# Designing a minibinder against an archaeal DUF3368 protein

How does a small helical protein grip a surface that is greasy in the middle and charged at the edges? This site, on an archaeal DUF3368 domain-containing protein, is a loop bearing nonpolar side chains and accessible backbone groups, flanked by helices with acidic and basic residues. A binder has to cover the nonpolar parts without leaving polar groups short of partners.

Target sequence: MDNAVSNAGPLIHLAEIERFALLKVFTKIYIPKKVYEEVCIEGMPGEREVRNAENIEVLSVSKEEVKKISNEIGSKLEEGELEALTLCSRLKVEMFLTDDLDARDAGKQLGFEVHGSVGVIARAYREGLIDLEMAKKALEDLYSISKLFVTRGIIKEAIKELEKVHL

Starting binder, 86 residues: MSPLEELINEFLMMLYRKFKDERVREAVRQADRELWEVVEESPRLSPDEVIERIREAERYFEELDDRELRKAFKRFIREVERVLRQ

The predicted pose of the binder on its target:
Amino acid sequence: MDNAVSNAGPLIHLAEIERFALLKVFTKIYIPKKVYEEVCIEGMPGEREVRNAENIEVLSVSKEEVKKISNEIGSKLEEGELEALTLCSRLKVEMFLTDDLDARDAGKQLGFEVHGSVGVIARAYREGLIDLEMAKKALEDLYSISKLFVTRGIIKEAIKELEKVHL
Amino acid sequence: MSPLEELINEFLMMLYRKFKDERVREAVRQADRELWEVVEESPRLSPDEVIERIREAERYFEELDDRELRKAFKRFIREVERVLRQ
Repeated sequence: MDNAVSNAGPLIHLAEIERFALLKVFTKIYIPKKVYEEVCIEGMPGEREVRNAENIEVLSVSKEEVKKISNEIGSKLEEGELEALTLCSRLKVEMFLTDDLDARDAGKQLGFEVHGSVGVIARAYREGLIDLEMAKKALEDLYSISKLFVTRGIIKEAIKELEKVHL
Repeated sequence: MSPLEELINEFLMMLYRKFKDERVREAVRQADRELWEVVEESPRLSPDEVIERIREAERYFEELDDRELRKAFKRFIREVERVLRQ
């Protein structure tokens, strides 16, 4: 069972490079209502993709749940991030998708498996949805087209790691 | 990753994470692109030429007039000098 909870970042950045469909590597993606509202702004990257995605389910998170997990973490995150981590705990979903470095640290602190847009592309390659050339191009596009911040060094290392995998 | 590439990556990631201001983050993106060009050219440059090209990236941060950014860039340059001049 390959379910995940996603923050806004991976939804937006994969849409910016026209690879939102790679999120089909997950059977079901849960997103909190706060993340849905953040992404589904008319005319913005990710809006149409999220609205039309068959594998995305939007769930509400209460203020009490947010406060509880905020106290557990001991660091400040945006409310959408706190709601996403709450869904991971409530639904017992171990996979948390985020491109935010602070949310990544918080997810790891809580024991979740954390991946970003780079990780989704890598997974799509390892599962055979795209070949190596397509994966390298998607990684280059994250760097050159999307608003996601990754250094050139991170992209170079990601490509090197993919080249070690034989399908 | 070469020692120079590691220093550049660590520096840029630290700035991006520490400074939440979008103007700083855009400057970091621009610096990353220029510094990558320097890395690609570095086999054809002397250590002093590489250091000077890296020092020129400070211009992306100068308009922001931020003391902590200037301190961070100066520390970064000292580390680059140490690595390249051994």

The target's loop runs from K147 to T151, with L101 and I154 nearby, D102 and D105 on one flank, and R152 and K156 on the other. The binder meets it mainly with its first two helices. Each mutant is compared with the parent, the best design so far. All structures and binding effects here are computed, and only experiments could confirm them.

1. What happens when the binder takes K20->R and R29->Y together? Result: predicted binding is weaker. R20 keeps the loop's salt bridge to target D102. On helix 2, however, Y29 loses arginine's hydrogen bond to the backbone of target K147 and only grazes F149. That makes position 29 the likelier cause, though the swaps are not separated.

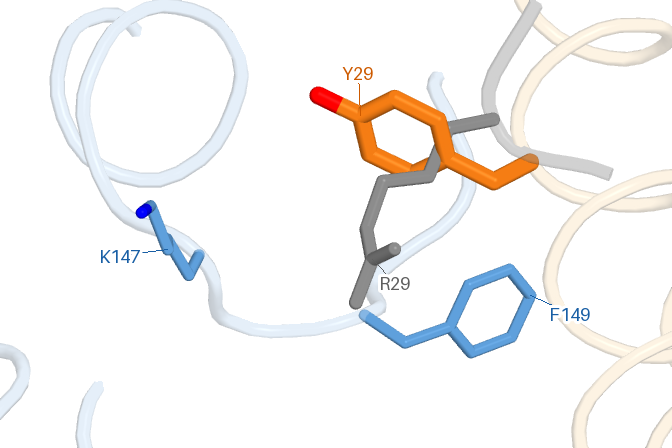
Binder R29->Y beside target K147 and F149, with the old side chain gray, the new one orange and target residues blue. Only one of the repeated predictions is pictured each time, with dashes for its possible hydrogen bonds; the description keeps to bonds found in a majority of the models.

2. What does M13->Y do on the binder's first helix? Result: the swap is predicted to stabilize the complex. Tyrosine keeps methionine's packing against target L101, F149, T151 and I154, and adds a hydrogen bond to the T151 backbone. A ring with a polar tip seems to suit this greasy patch with a backbone group within reach. This mutant becomes the parent.

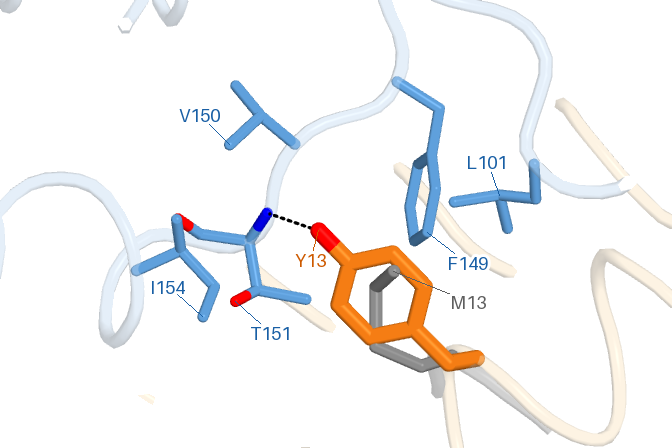
Binder M13->Y among target L101, F149, V150, T151 and I154.

3. How does the binder fare with R29->I and D32->H on helix 2? Result: predicted affinity is lower. I29 rests against target K147 and F149. H32 keeps a hydrogen bond to the target's R152 backbone, but trades aspartate's bond to Y143 for packing. Binder N9 also loses its bond to target T151. The added packing, and new backbone bonds from binder R33, apparently fail to compensate.

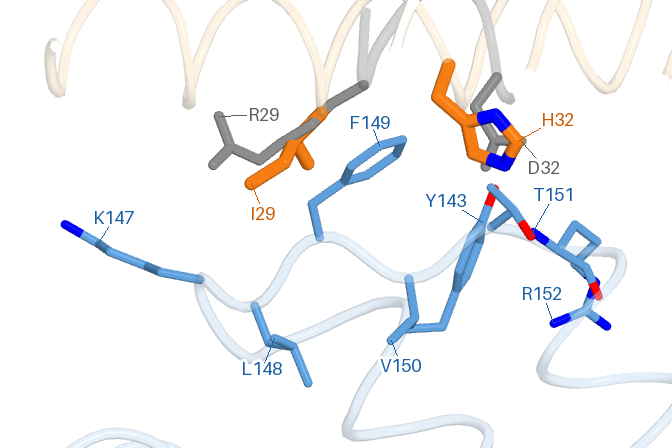
Binder D32->H and R29->I with target Y143 and the stretch from K147 to R152.

4. What is the effect of W36->Q, further along the binder's second helix? Result: predicted binding is sharply reduced. Tryptophan lies against target R152 and G153, whereas glutamine reaches only R152, and binder N9 and L12 lose some packing too. A broad ring can cover an arginine and the backbone at a glycine, which a flexible amide probably does poorly.

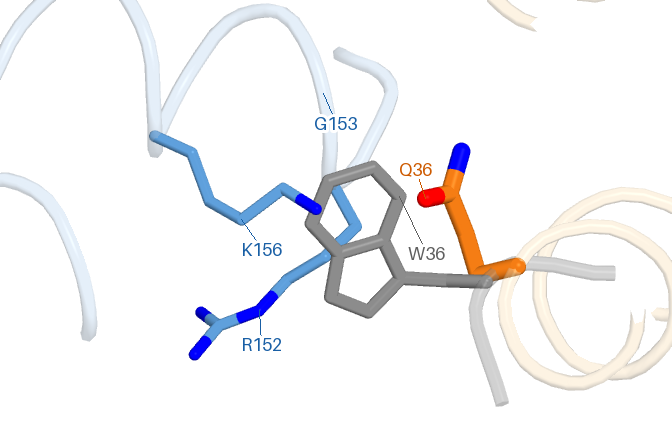
Binder W36->Q near target R152, G153 and K156.

5. And Y13->L in the binder? Result: this swap is predicted to be damaging. Leucine still touches target F149, T151 and I154, but misses L101 and cannot hydrogen bond to the T151 backbone. Nonpolar character alone does not seem to match what tyrosine offers.

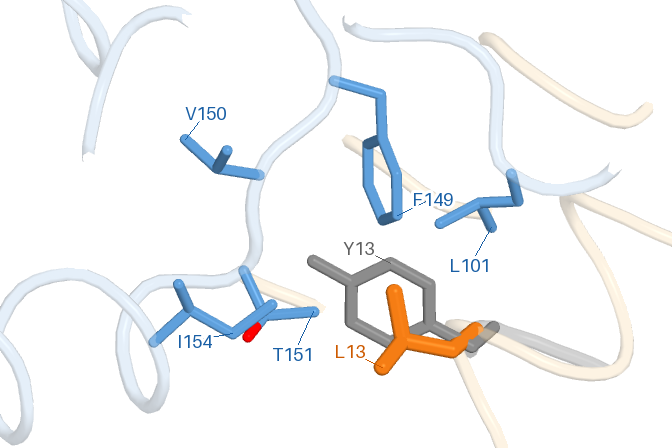
Binder Y13->L with target L101, F149, V150, T151 and I154.

6. What follows from pairing E5->I with L12->A on the binder's first helix? Result: predicted binding is essentially unchanged. The salt bridge from position 5 to target K156 disappears, and A12 only brushes target T151, where leucine was packed. Binder Y16 gains contact with target L101. Either the lost contacts matter little or gains offset them. The parent stays.

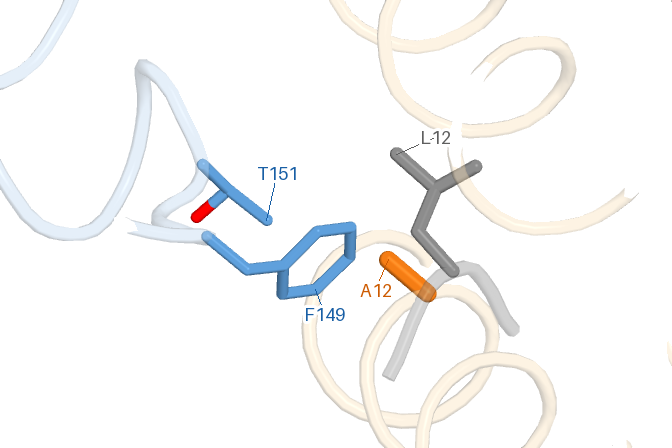
Binder L12->A beside target F149 and T151.

7. How does the complex respond to N9->W on the same binder helix? Result: it is predicted to be strongly destabilized. Asparagine hydrogen bonds to target T151 and sits against I154. Tryptophan cannot be placed with confidence, so its contacts are unknown, though it may simply be too bulky here.

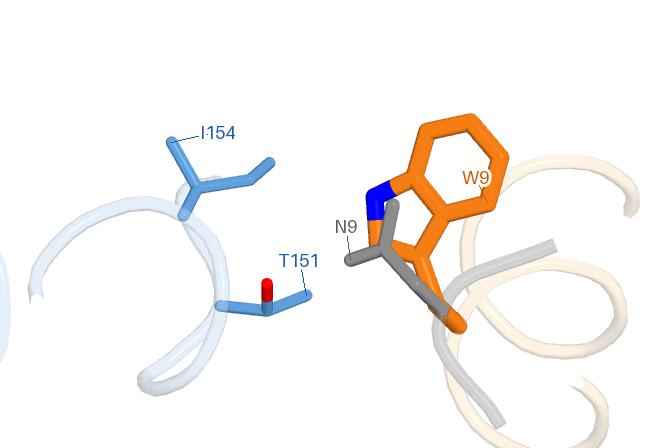
Binder N9->W near target T151 and I154.

8. What about N9->D with R17->K, both on the binder's first helix? Result: predicted affinity falls. D9 retains the hydrogen bond to target T151. Arginine at 17 packs against target L101 and pairs with both D102 and D105, while lysine keeps only D105. The broader guanidinium group probably spans these acids better, although the new charge at position 9 could also carry a cost.

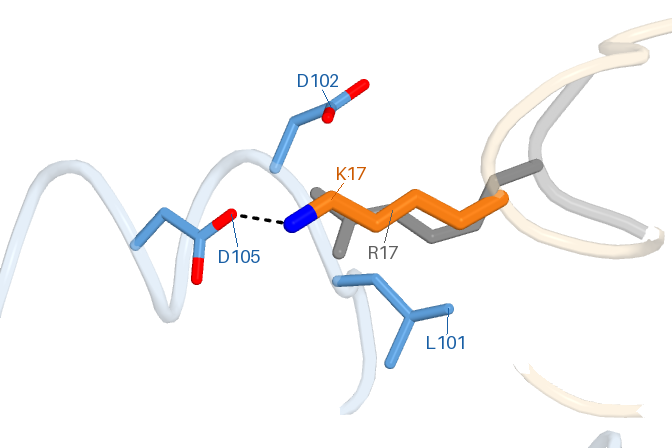
Binder R17->K with target L101, D102 and D105.

9. Where do E5->L and Y13->W take the binder? Result: the pair is predicted to destabilize the complex. L5 exchanges the salt bridge with target K156 for packing on G153. W13 holds on to target L101 and F149 but loses I154 and T151, backbone hydrogen bond included. Since mutant 6 gives up the same salt bridge with no predicted net cost, suspicion falls on the larger ring.

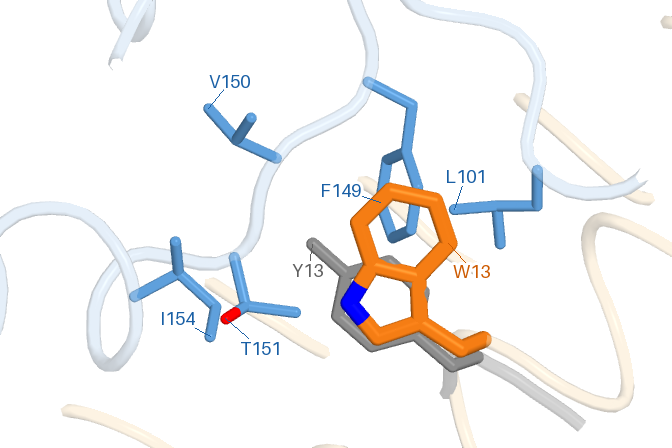
Binder Y13->W among target L101, F149, V150, T151 and I154.

10. What does the binder swap E5->N do by itself? Result: predicted binding is improved. Asparagine gives up the salt bridge to target K156 and makes only glancing contact with G153, while binder M1 slips off target G153 and I154. These contacts do not explain the gain, though they suggest the salt bridge is dispensable. N5 is carried forward.

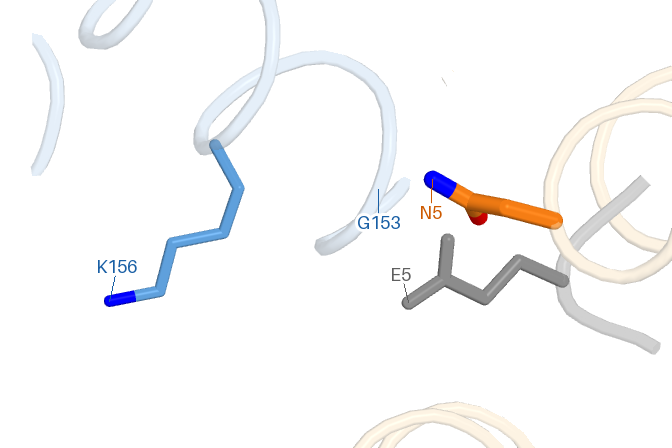
Binder E5->N near target G153 and K156.

11. How do N9->T and Y16->W play out on the binder's first helix? Result: together they are predicted to be advantageous. T9 preserves the hydrogen bond to target T151 and the contact with I154, and now packs on T151 as well. W16, like tyrosine, lies against target F149. Binder Y13 also gains contact with target V150. A snugger fit around the loop is plausible, but neither swap can take sole credit. Both enter the parent.

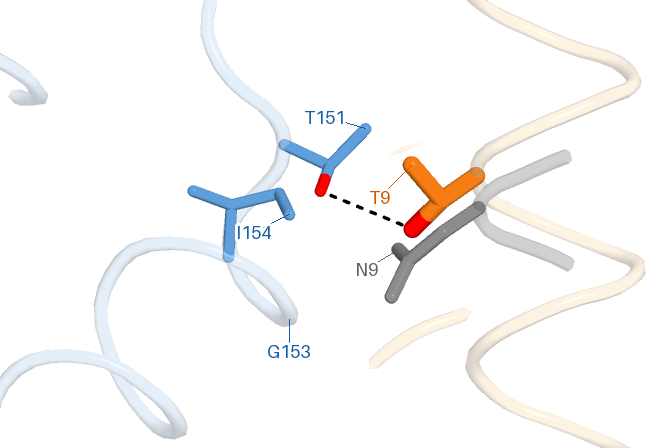
Binder N9->T with target T151, G153 and I154.

12. What comes of M1->F and R17->Y in the binder? Result: predicted binding is reduced. At the chain's start, F1 touches target I154 and E157 just as methionine does. Y17 stays on target L101 and hydrogen bonds to its backbone, but a neutral ring cannot form the salt bridges to D102 and D105. Binder Y13 also loses its bond to the target's T151 backbone. These polar losses probably outweigh the new bond.

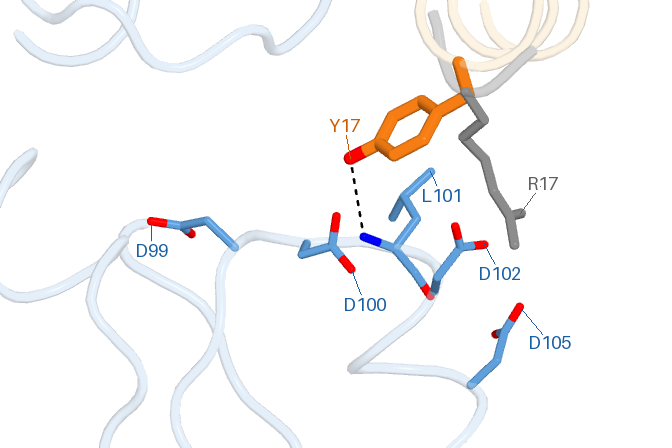
Binder R17->Y beside target D99, D100, L101, D102 and D105.

13. What happens with R29->H alone on the binder's second helix? Result: the mutant has lower predicted affinity. Histidine still packs against target F149, but the hydrogen bond to the K147 backbone is gone. This single swap suggests that arginine's long reach and hydrogen-bonding tip both have a use here.

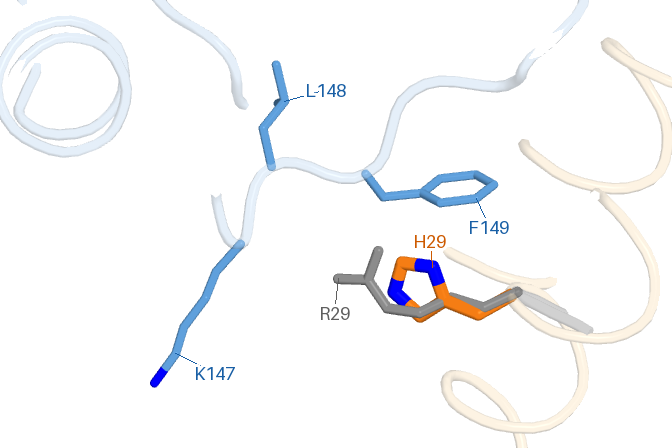
Binder R29->H with target K147, L148 and F149.

14. What does W36->M mean for the binder? Result: predicted binding is much weaker. Methionine touches target R152 and G153 but not K156, which tryptophan also covers in this parent. A new salt bridge from binder E40 to target K156 does not rescue it. As with glutamine, a flexible chain seems a poor substitute for the flat ring.

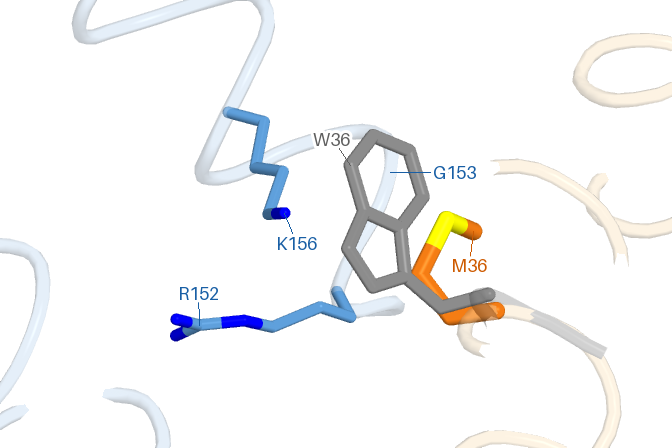
Binder W36->M near target R152, G153 and K156.

15. How do the binder swaps W16->F and R29->N fare together? Result: they are predicted to be severely damaging. Both new residues still touch target F149, but N29 loses the hydrogen bond to the K147 backbone, and F16 offers a smaller ring. The drop exceeds that for R29->H, so ring size may matter, though asparagine could just be a poorer replacement than histidine.

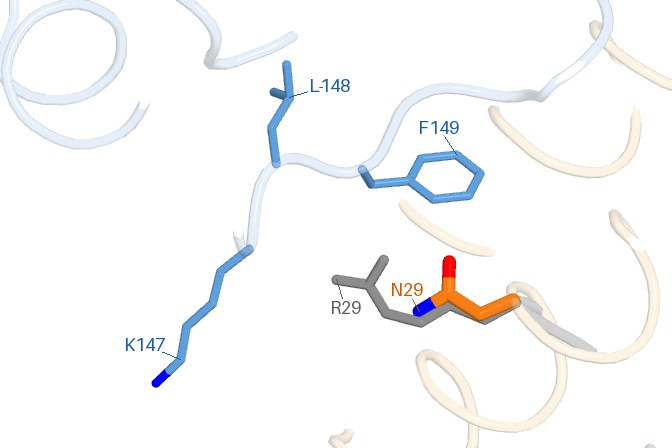
Binder R29->N beside target K147, L148 and F149.

16. What is the effect of W36->G in the binder? Result: the complex is predicted to be less stable. Glycine hardly reaches target R152 and leaves G153 and K156 without tryptophan's cover. Binder R33 and E37 pick up a backbone hydrogen bond and a salt bridge with target R152. That may be why the loss is milder than with glutamine or methionine, so side-chain size alone does not set the penalty.

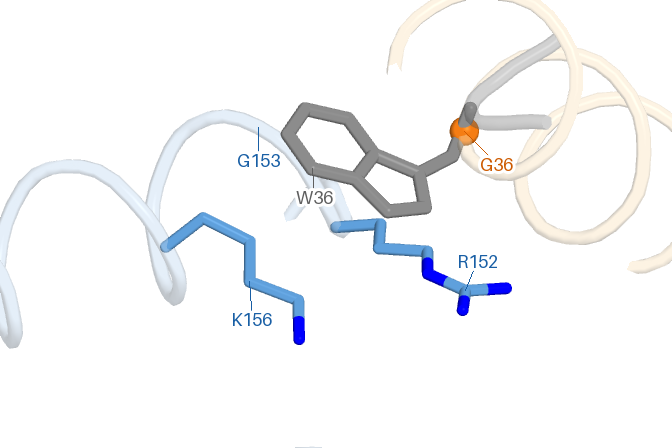
Binder W36->G near target R152, G153 and K156.

The best design is mutant 11, which carries E5->N, N9->T, M13->Y and Y16->W. Its predicted binding is far stronger than that of the starting binder, and its interface is modelled with confidence.

Final binder: MSPLNELITEFLYMLWRKFKDERVREAVRQADRELWEVVEESPRLSPDEVIERIREAERYFEELDDRELRKAFKRFIREVERVLRQ

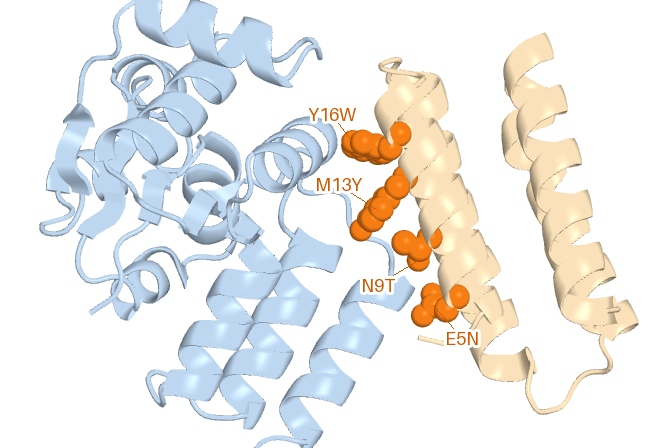
The final complex, with the target pale blue, the binder pale orange and the side chains that differ from the start as orange spheres.

So what does this target want? At the centre, the predictions favor tyrosine at binder position 13, covering the target's nonpolar patch while hydrogen bonding to the T151 backbone. They also favor a small polar residue at 9, against target T151 and I154, and an aromatic at 16, against F149. Threonine and tryptophan do best there, though they are supported only as a pair.

Around that core, the predictions favor tryptophan at binder 36, across target R152, G153 and K156, and arginine at 29, reaching from F149 to the K147 backbone. Arginine at 17, bridging target D102 and D105, and aspartate at 32, bonding to Y143 and the R152 backbone, also look worth keeping, although each is changed only alongside another swap. At binder 5, neutral asparagine is preferred to glutamate, and in the final model it hydrogen bonds to the target's G153 backbone.

The predictions argue against great bulk at binder 9, leucine and probably tryptophan at 13, giving up the ring at 36, and replacing the arginines at 17 and 29 with residues that lose their polar contacts.